The target was a lipocalin family protein from Flavihumibacter.

Target sequence: MTQSMRLTLFGLCTILLTTVLSSCSKEGNNAPTKTELLTKQMWKIEKSGLDADKNGTIDLLDTWEACELDNTFLFKPDGSGVFDEGATKCSVTDPQSSEFTWIFKNNETILSGIIPALGFSGDANISALNDSTLEVYQDITIAGTPVRYIIRLKH

Starting minibinder: GAQEIIRRQPEMAKKFDTREARVLQRQLALSYRFVVPTQGKLTAEKADAALEDADRRVEDLKKLVAGNPELREFLDEMRESVEKIAEEIKARFQ

Folding the sequences together gives this model.
């Protein structure tokens, strides 16, 4: 009788432990971290501009030169980064590459740094960071009017 | 005023054929394209706000061109142009 009760109790613990480990492994821990999403591949400009209505749509687009569309931004896990002109340089005297720095702030909801080739400095809110898109914005004031400046990058 | 600055943007890009100048030109062009439709509606009260915004904008842009004293000088000239426009607006309403 005592051995039958121990086998029953041991079997229940084994089932519960197996179920818990399987559930935890499957559900929450397979998602990439924000750092992995940011740093796993280089980024290129998709578009940037002003969102005056703050509805997520750029109302006034920046004009990017064709020679800038192959420029790359590689974020590294150590907080450094590399800008590269890619295959085309708009100006023959520009360096082929340069370094930048970045950091997450506020529980990874803010991207902060100085990335001159993006026209980016300071703190920006992260509105999207996934496998295909990095989008940030800064709320600024132009002539007394609040507007949102959006930068969207792609792979 | 703003029309003069817009007209000078191609001249700036030609004079300073660098990545820093292209970035600066893009940022300034965007800001002025936003402002031009409202320029005729500026008041004395809004002129001071425009000066404060221009000061902040110039300081932010200087961070992007930190290694280029000629581009920083150009930014100071642009701030002076905005300052003159604001003074003209305020004088008109005295």

All structures and binding outcomes here were computed, not measured in the lab.

The first design changed binder arginine 22 to tyrosine and serine 31 to arginine, both in helix 2. Arg22 had lain against target Cys90, hydrogen bonded to Ser91 and formed a salt bridge with Asp94, while Ser31 only grazed target Ile142. The pair was predicted to bind worse. The binder shifted, with Tyr22 meeting target Ala117, Leu118 and Gly119, and Arg31 just reaching Glu65. Losing the salt bridge may have contributed, but neither change was tested alone.

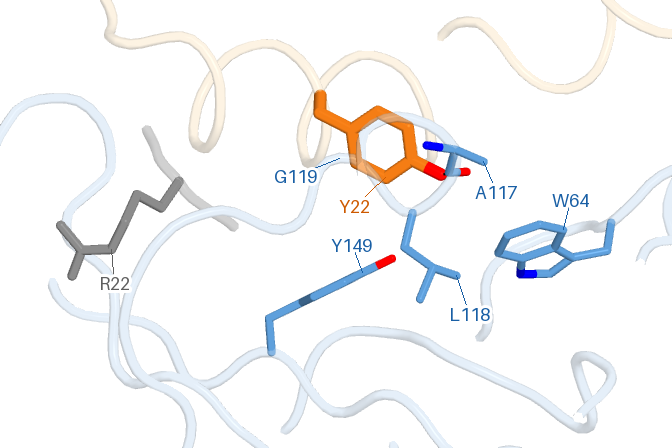
Arginine 22 to tyrosine near target Ala117 and Leu118, with the old binder laid onto the new pose (old side chain gray, new orange, target blue). These views use one predicted model apiece and draw its polar contacts as dashes; the text counts only contacts that most of the models share.

The starting design remained the running best, and the next change was phenylalanine 34 to asparagine. This helix 2 ring had nestled among target Leu50, Ile142, Thr145 and Val147. The calculation disfavored the change. Asn34 kept only Leu50 and Ile142, suggesting that a small polar amide covered this largely hydrophobic patch poorly.

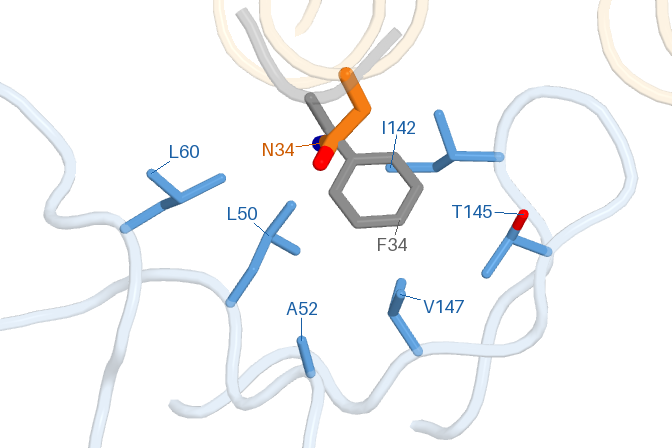
Phenylalanine 34 to asparagine beside target Leu50, Ile142, Thr145 and Val147.

Next came arginine 19 to glutamate, arginine 33 to alanine and valine 35 to arginine, all in helix 2. Arg19 had touched target Phe83, paired with Glu85 and made a backbone hydrogen bond to Asp94. Arg33 had engaged target Leu60 and Leu61, while Val35 was peripheral. The design was predicted to bind far worse and could not be placed reliably. A glutamate near target Glu85 and Asp94 might have been repelled.

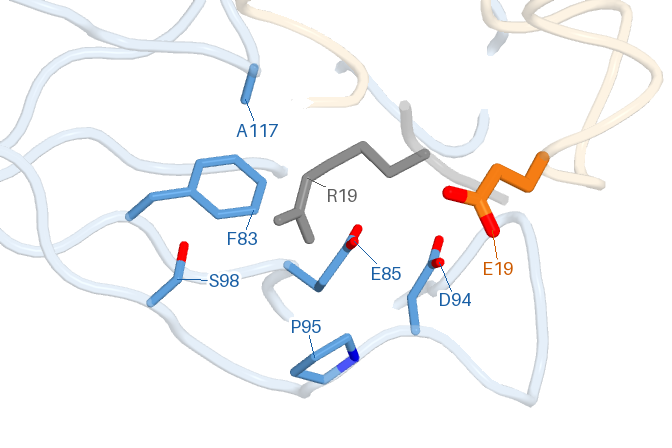
Arginine 19 to glutamate, overlaid on the earlier pose near target Phe83, Glu85 and Asp94.

Another design combined aspartate 17 to serine, arginine 19 to isoleucine and arginine 22 to asparagine. Asp17, in the loop before helix 2, had hydrogen bonded to target Ser91, and the arginines had paired with target Glu85 and Asp94. The combination was expected to hurt greatly. No dependable arrangement emerged, perhaps because both salt bridges were removed at once.

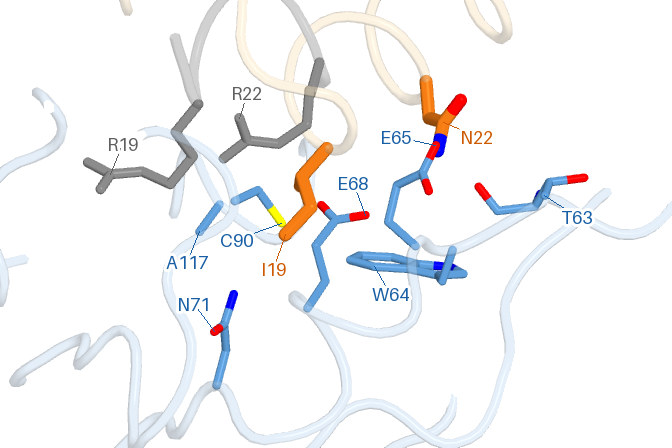
Arginine 19 to isoleucine and arginine 22 to asparagine on the earlier pose, with target Trp64, Glu68 and Cys90.

Arginine 22 to aspartate was then paired with leucine 64 to isoleucine. Arg22 had faced target Asp94, and binder Leu64, in helix 3, had rested on target Gly119. The calculation strongly disfavored the pair, leaving the binder's position uncertain. Repulsion between the aspartates was a plausible cause, though the isoleucine's share was unknown.

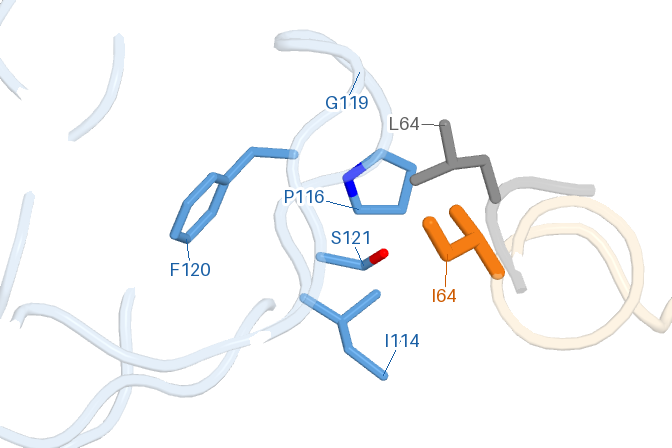
Leucine 64 to isoleucine on the earlier pose, near target Pro116, Gly119 and Phe120.

The following design changed aspartate 17 to glutamine, arginine 22 to glutamate and aspartate 60 to leucine. The first two residues had bonded to target Ser91, while Asp60, in helix 3, only brushed target Ser121. Predicted binding was far worse, with no trustworthy contacts to inspect. Again, an acid at position 22 may have been unwelcome beside target Asp94.

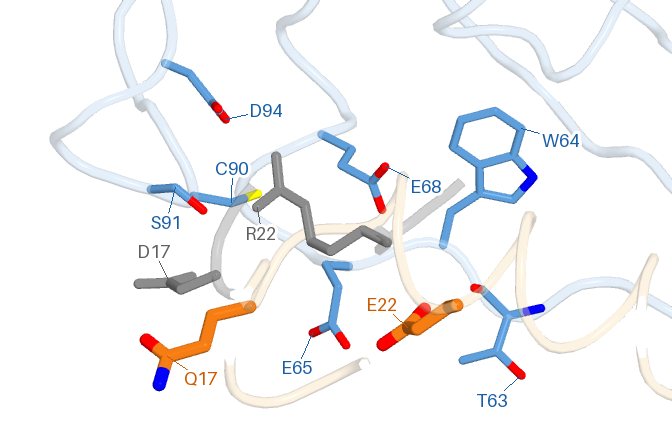
Arginine 22 to glutamate and aspartate 17 to glutamine on the earlier pose, near target Ser91 and Asp94.

Phenylalanine 34 to leucine and leucine 64 to methionine came next, replacing the ring on the target's Leu50 patch and the residue resting on target Gly119. The design was predicted to bind worse. Met64 still met Gly119, while Leu34 gained target Leu60 but lost Thr145, and binder Arg33 slipped off Leu60. The patch may have preferred a broad ring, although the methionine could also have mattered.

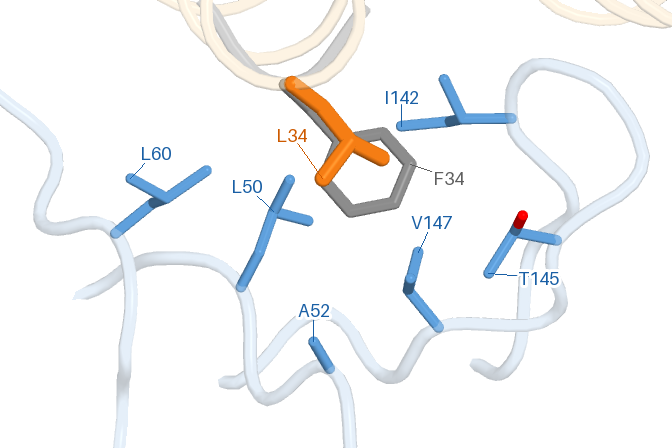
Phenylalanine 34 to leucine among target Leu50, Leu60, Ile142 and Val147.

Aspartate 17 to glycine, arginine 22 to isoleucine and leucine 64 to threonine altered the partners of target Ser91, Asp94 and Gly119, respectively. This set was expected to hurt badly, and its placement was unreliable. Glycine may have loosened the binder's loop just as the neighboring salt bridge disappeared. The starting design was still the running best.

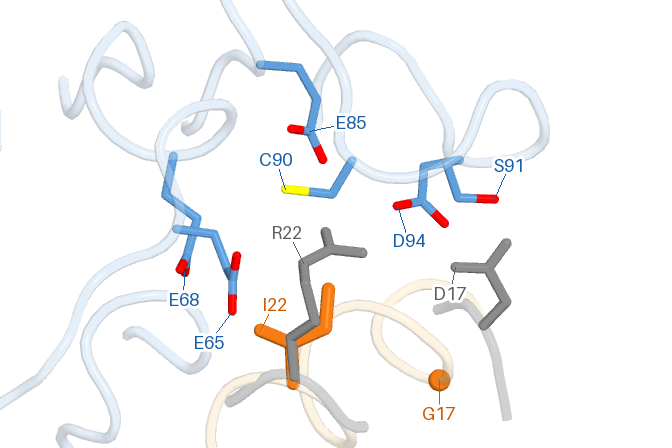
Arginine 22 to isoleucine and aspartate 17 to glycine near target Cys90, Ser91 and Asp94.

Leucine 30 to proline came with valine 35 to glutamate. Leu30, in helix 2, had sat against target Gly49, Leu50, Leu60 and Tyr149, whereas Val35 skimmed Ile142 and Ala143. The calculation strongly disfavored the design and found no convincing fit. Proline lacks a backbone amide hydrogen, so it probably disturbed the helix as well as removing hydrophobic bulk.

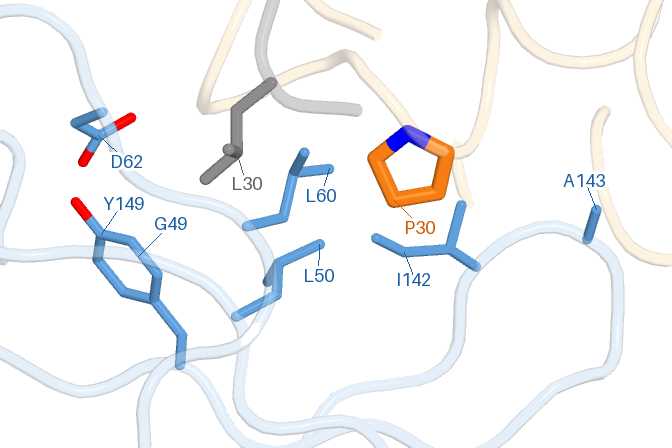
Leucine 30 to proline on the earlier pose, near target Leu50, Leu60 and Tyr149.

The next design changed arginine 19 to lysine, phenylalanine 34 to glutamine and aspartate 53 to threonine. Arg19 had paired with target Glu85, Phe34 had covered the hydrophobic patch, and Asp53, in helix 3, had bonded to the backbone of target Ala143 and Gly144. It was predicted to bind far worse, without a reliable structure. The polar residue at 34 was a likely contributor, given the asparagine result.

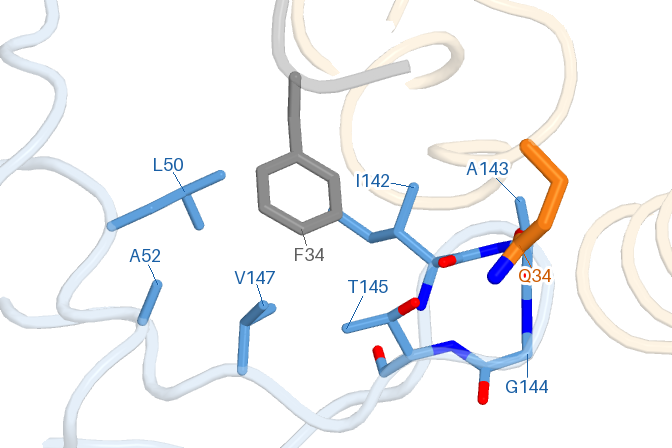
Phenylalanine 34 to glutamine on the earlier pose, near target Leu50, Ile142 and Val147.

Serine 31 to phenylalanine was tried alone, replacing a residue that scarcely reached target Ile142. It was predicted to bind better and became the running best. Phe31 lay against target Ile140 and Ile142, binder Arg57 engaged Ile140 and Thr141, and binder Arg19 bonded to the Pro95 backbone. The ring probably covered nonpolar surface that serine had left exposed.

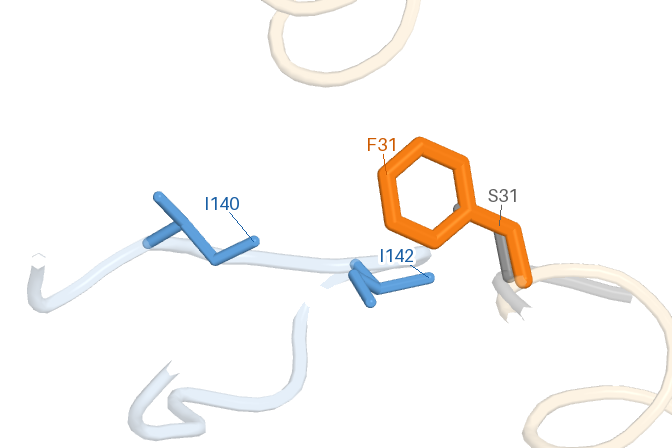
Serine 31 to phenylalanine beside target Ile140 and Ile142.

Onto this background went arginine 22 to valine, valine 23 to asparagine and leucine 64 to methionine. Arg22 had contacted target Cys90 and Asp94, Val23 had touched Pro116 and Ala117, and Leu64 had met Pro116, Gly119 and Phe120. The calculation favored the set, and all three were carried forward. Asn23 hydrogen bonded to the target Pro116 backbone and binder Arg19 gained a salt bridge to Glu68, but Val22 and Met64 made little contact. These mixed shifts did not clearly explain the gain, though they showed that Arg22 was replaceable here.

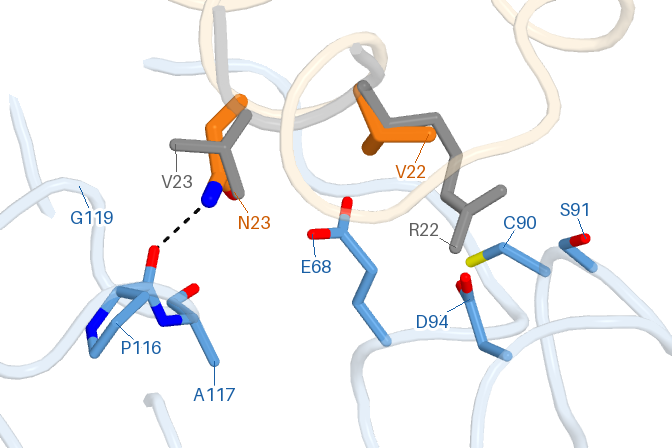
Valine 23 to asparagine and arginine 22 to valine near target Cys90, Pro116 and Ala117.

Arginine 26 to asparagine, phenylalanine 31 to tyrosine and aspartate 53 to leucine followed. Arg26, in helix 2, had lain against target Asp62 and Trp64 and paired with Glu68. Phe31 had touched target Ile142, and Asp53 had bonded to the Ala143 backbone. The changes were expected to hurt greatly, and no credible placement emerged. Losing a salt bridge and a backbone hydrogen bond together was one possible explanation.

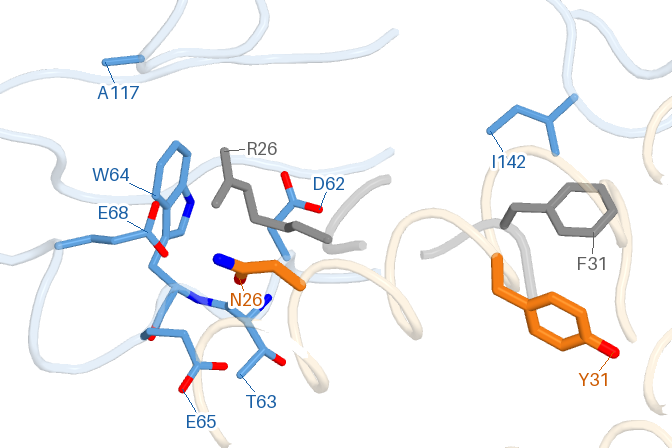
Arginine 26 to asparagine and phenylalanine 31 to tyrosine on the earlier pose, with target Trp64, Glu68 and Ile142.

Another design changed threonine 18 to serine, valine 22 to arginine and leucine 24 to lysine. Loop residue Thr18 had grazed target Ser91 and Asp94, Val22 had brushed Glu68 and Cys90, and Leu24 had no consistent partner. It was predicted to bind better and became the running best. Arg22 recovered target Cys90 and the Asp94 salt bridge, and binder Arg26 paired with Asp62. Since Ser18 and Lys24 made little or no contact, the restored arginine was a plausible but unproven cause.

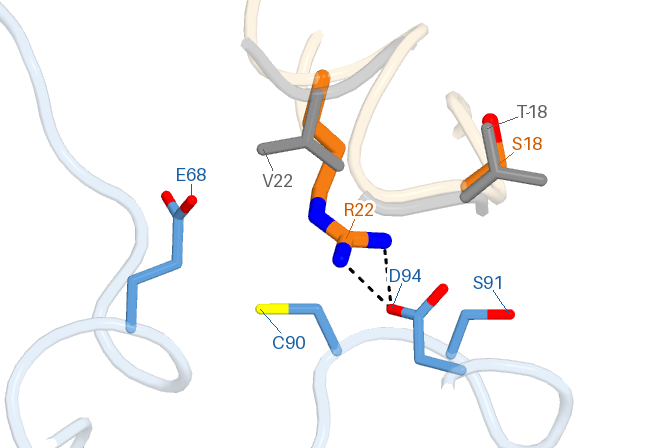
Valine 22 to arginine and threonine 18 to serine near target Cys90, Ser91 and Asp94.

Arginine 19 to methionine replaced a residue that touched target Phe83 and Ala117, paired with Glu85 and hydrogen bonded to Asp94 and Pro95. Predicted binding was essentially unchanged, and the running best kept arginine. Met19 lost the polar interactions but settled against target Phe83, Pro116 and Ala117, suggesting that nonpolar contact could compensate.

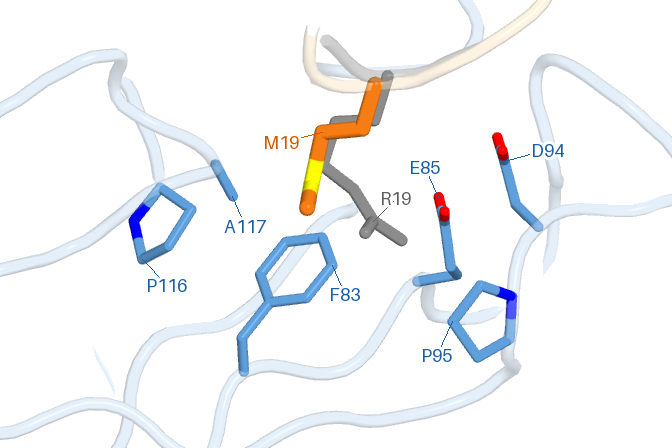
Arginine 19 to methionine among target Phe83, Glu85, Pro116 and Ala117.

Next were alanine 13 to isoleucine, arginine 22 to tyrosine and aspartate 53 to asparagine. Ala13, in helix 1, had just reached target Glu65, Arg22 had paired with Asp94, and Asp53 had bonded to Ala143. The calculation strongly disfavored the design and could not position it with confidence. Tyrosine may have fitted poorly at 22, or the charge at 53 may have mattered.

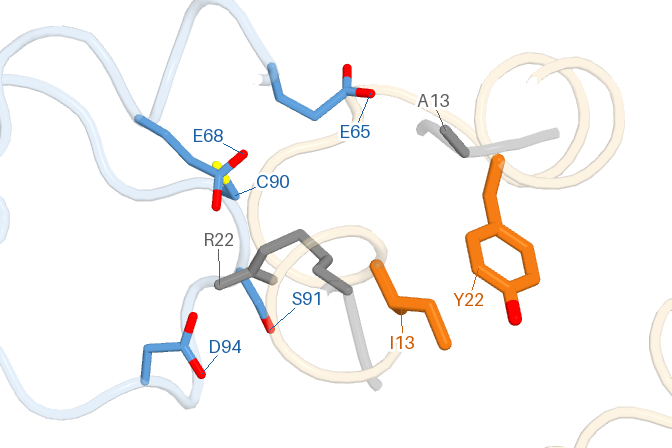
Arginine 22 to tyrosine and alanine 13 to isoleucine on the earlier pose, near target Glu65, Cys90 and Asp94.

Asparagine 23 to valine was combined with proline 37 to lysine, both in helix 2. Asn23 had bonded to the target Pro116 backbone, while Pro37 had no lasting contact. The pair was expected to help and was kept. Val23 rested on target Ala117, Lys37 hydrogen bonded to the Asp59 backbone, and binder Phe31 and Phe34 both gained Ala143. The new bond or a more regular helix without proline could have helped, though neither change was isolated.

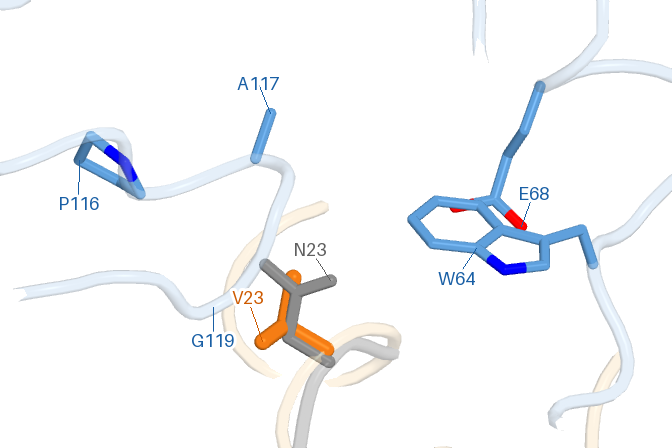
Asparagine 23 to valine near target Pro116, Ala117 and Gly119.

This design was the overall best and was predicted to bind far better than the start. It carried threonine 18 to serine, leucine 24 to lysine, serine 31 to phenylalanine, proline 37 to lysine and leucine 64 to methionine.

Final sequence: GAQEIIRRQPEMAKKFDSREARVKQRQLALFYRFVVKTQGKLTAEKADAALEDADRRVEDLKKMVAGNPELREFLDEMRESVEKIAEEIKARFQ

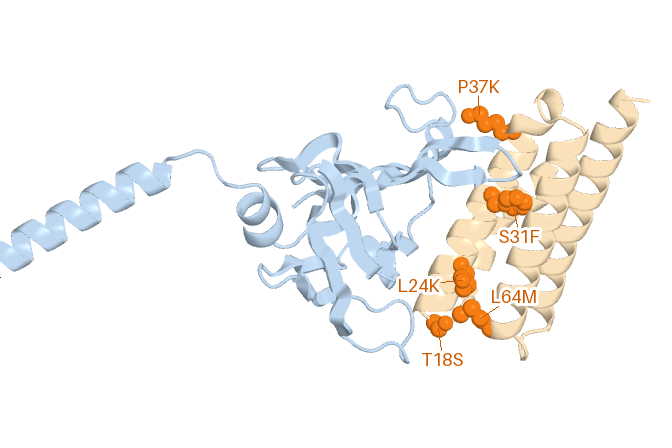
The final complex, with the target pale blue, the binder pale orange and side chains differing from the start as orange spheres.

The predictions favored an interface carried by binder helix 2. Its hydrophobic part used Leu30, Phe31 and Phe34 to cover target Leu50, Leu60, Ile142, Val147 and Tyr149, with single changes supporting both rings. Its charged part used Arg19, Arg22 and Arg26 against target Glu85, Asp94 and Glu68, although methionine served about equally at 19 and valine was tolerated at 22 in one combination. Binder Val23 added a small nonpolar contact, Asp17 held target Ser91, and Arg33, Lys37 and Asp53 bonded to the target's backbone. The calculation disfavored designs with smaller or polar residues at 34, proline at 30, acids at 19 or 22, tyrosine at 22, or replacements for Arg26 or Asp53, though most of those warnings came from combined changes.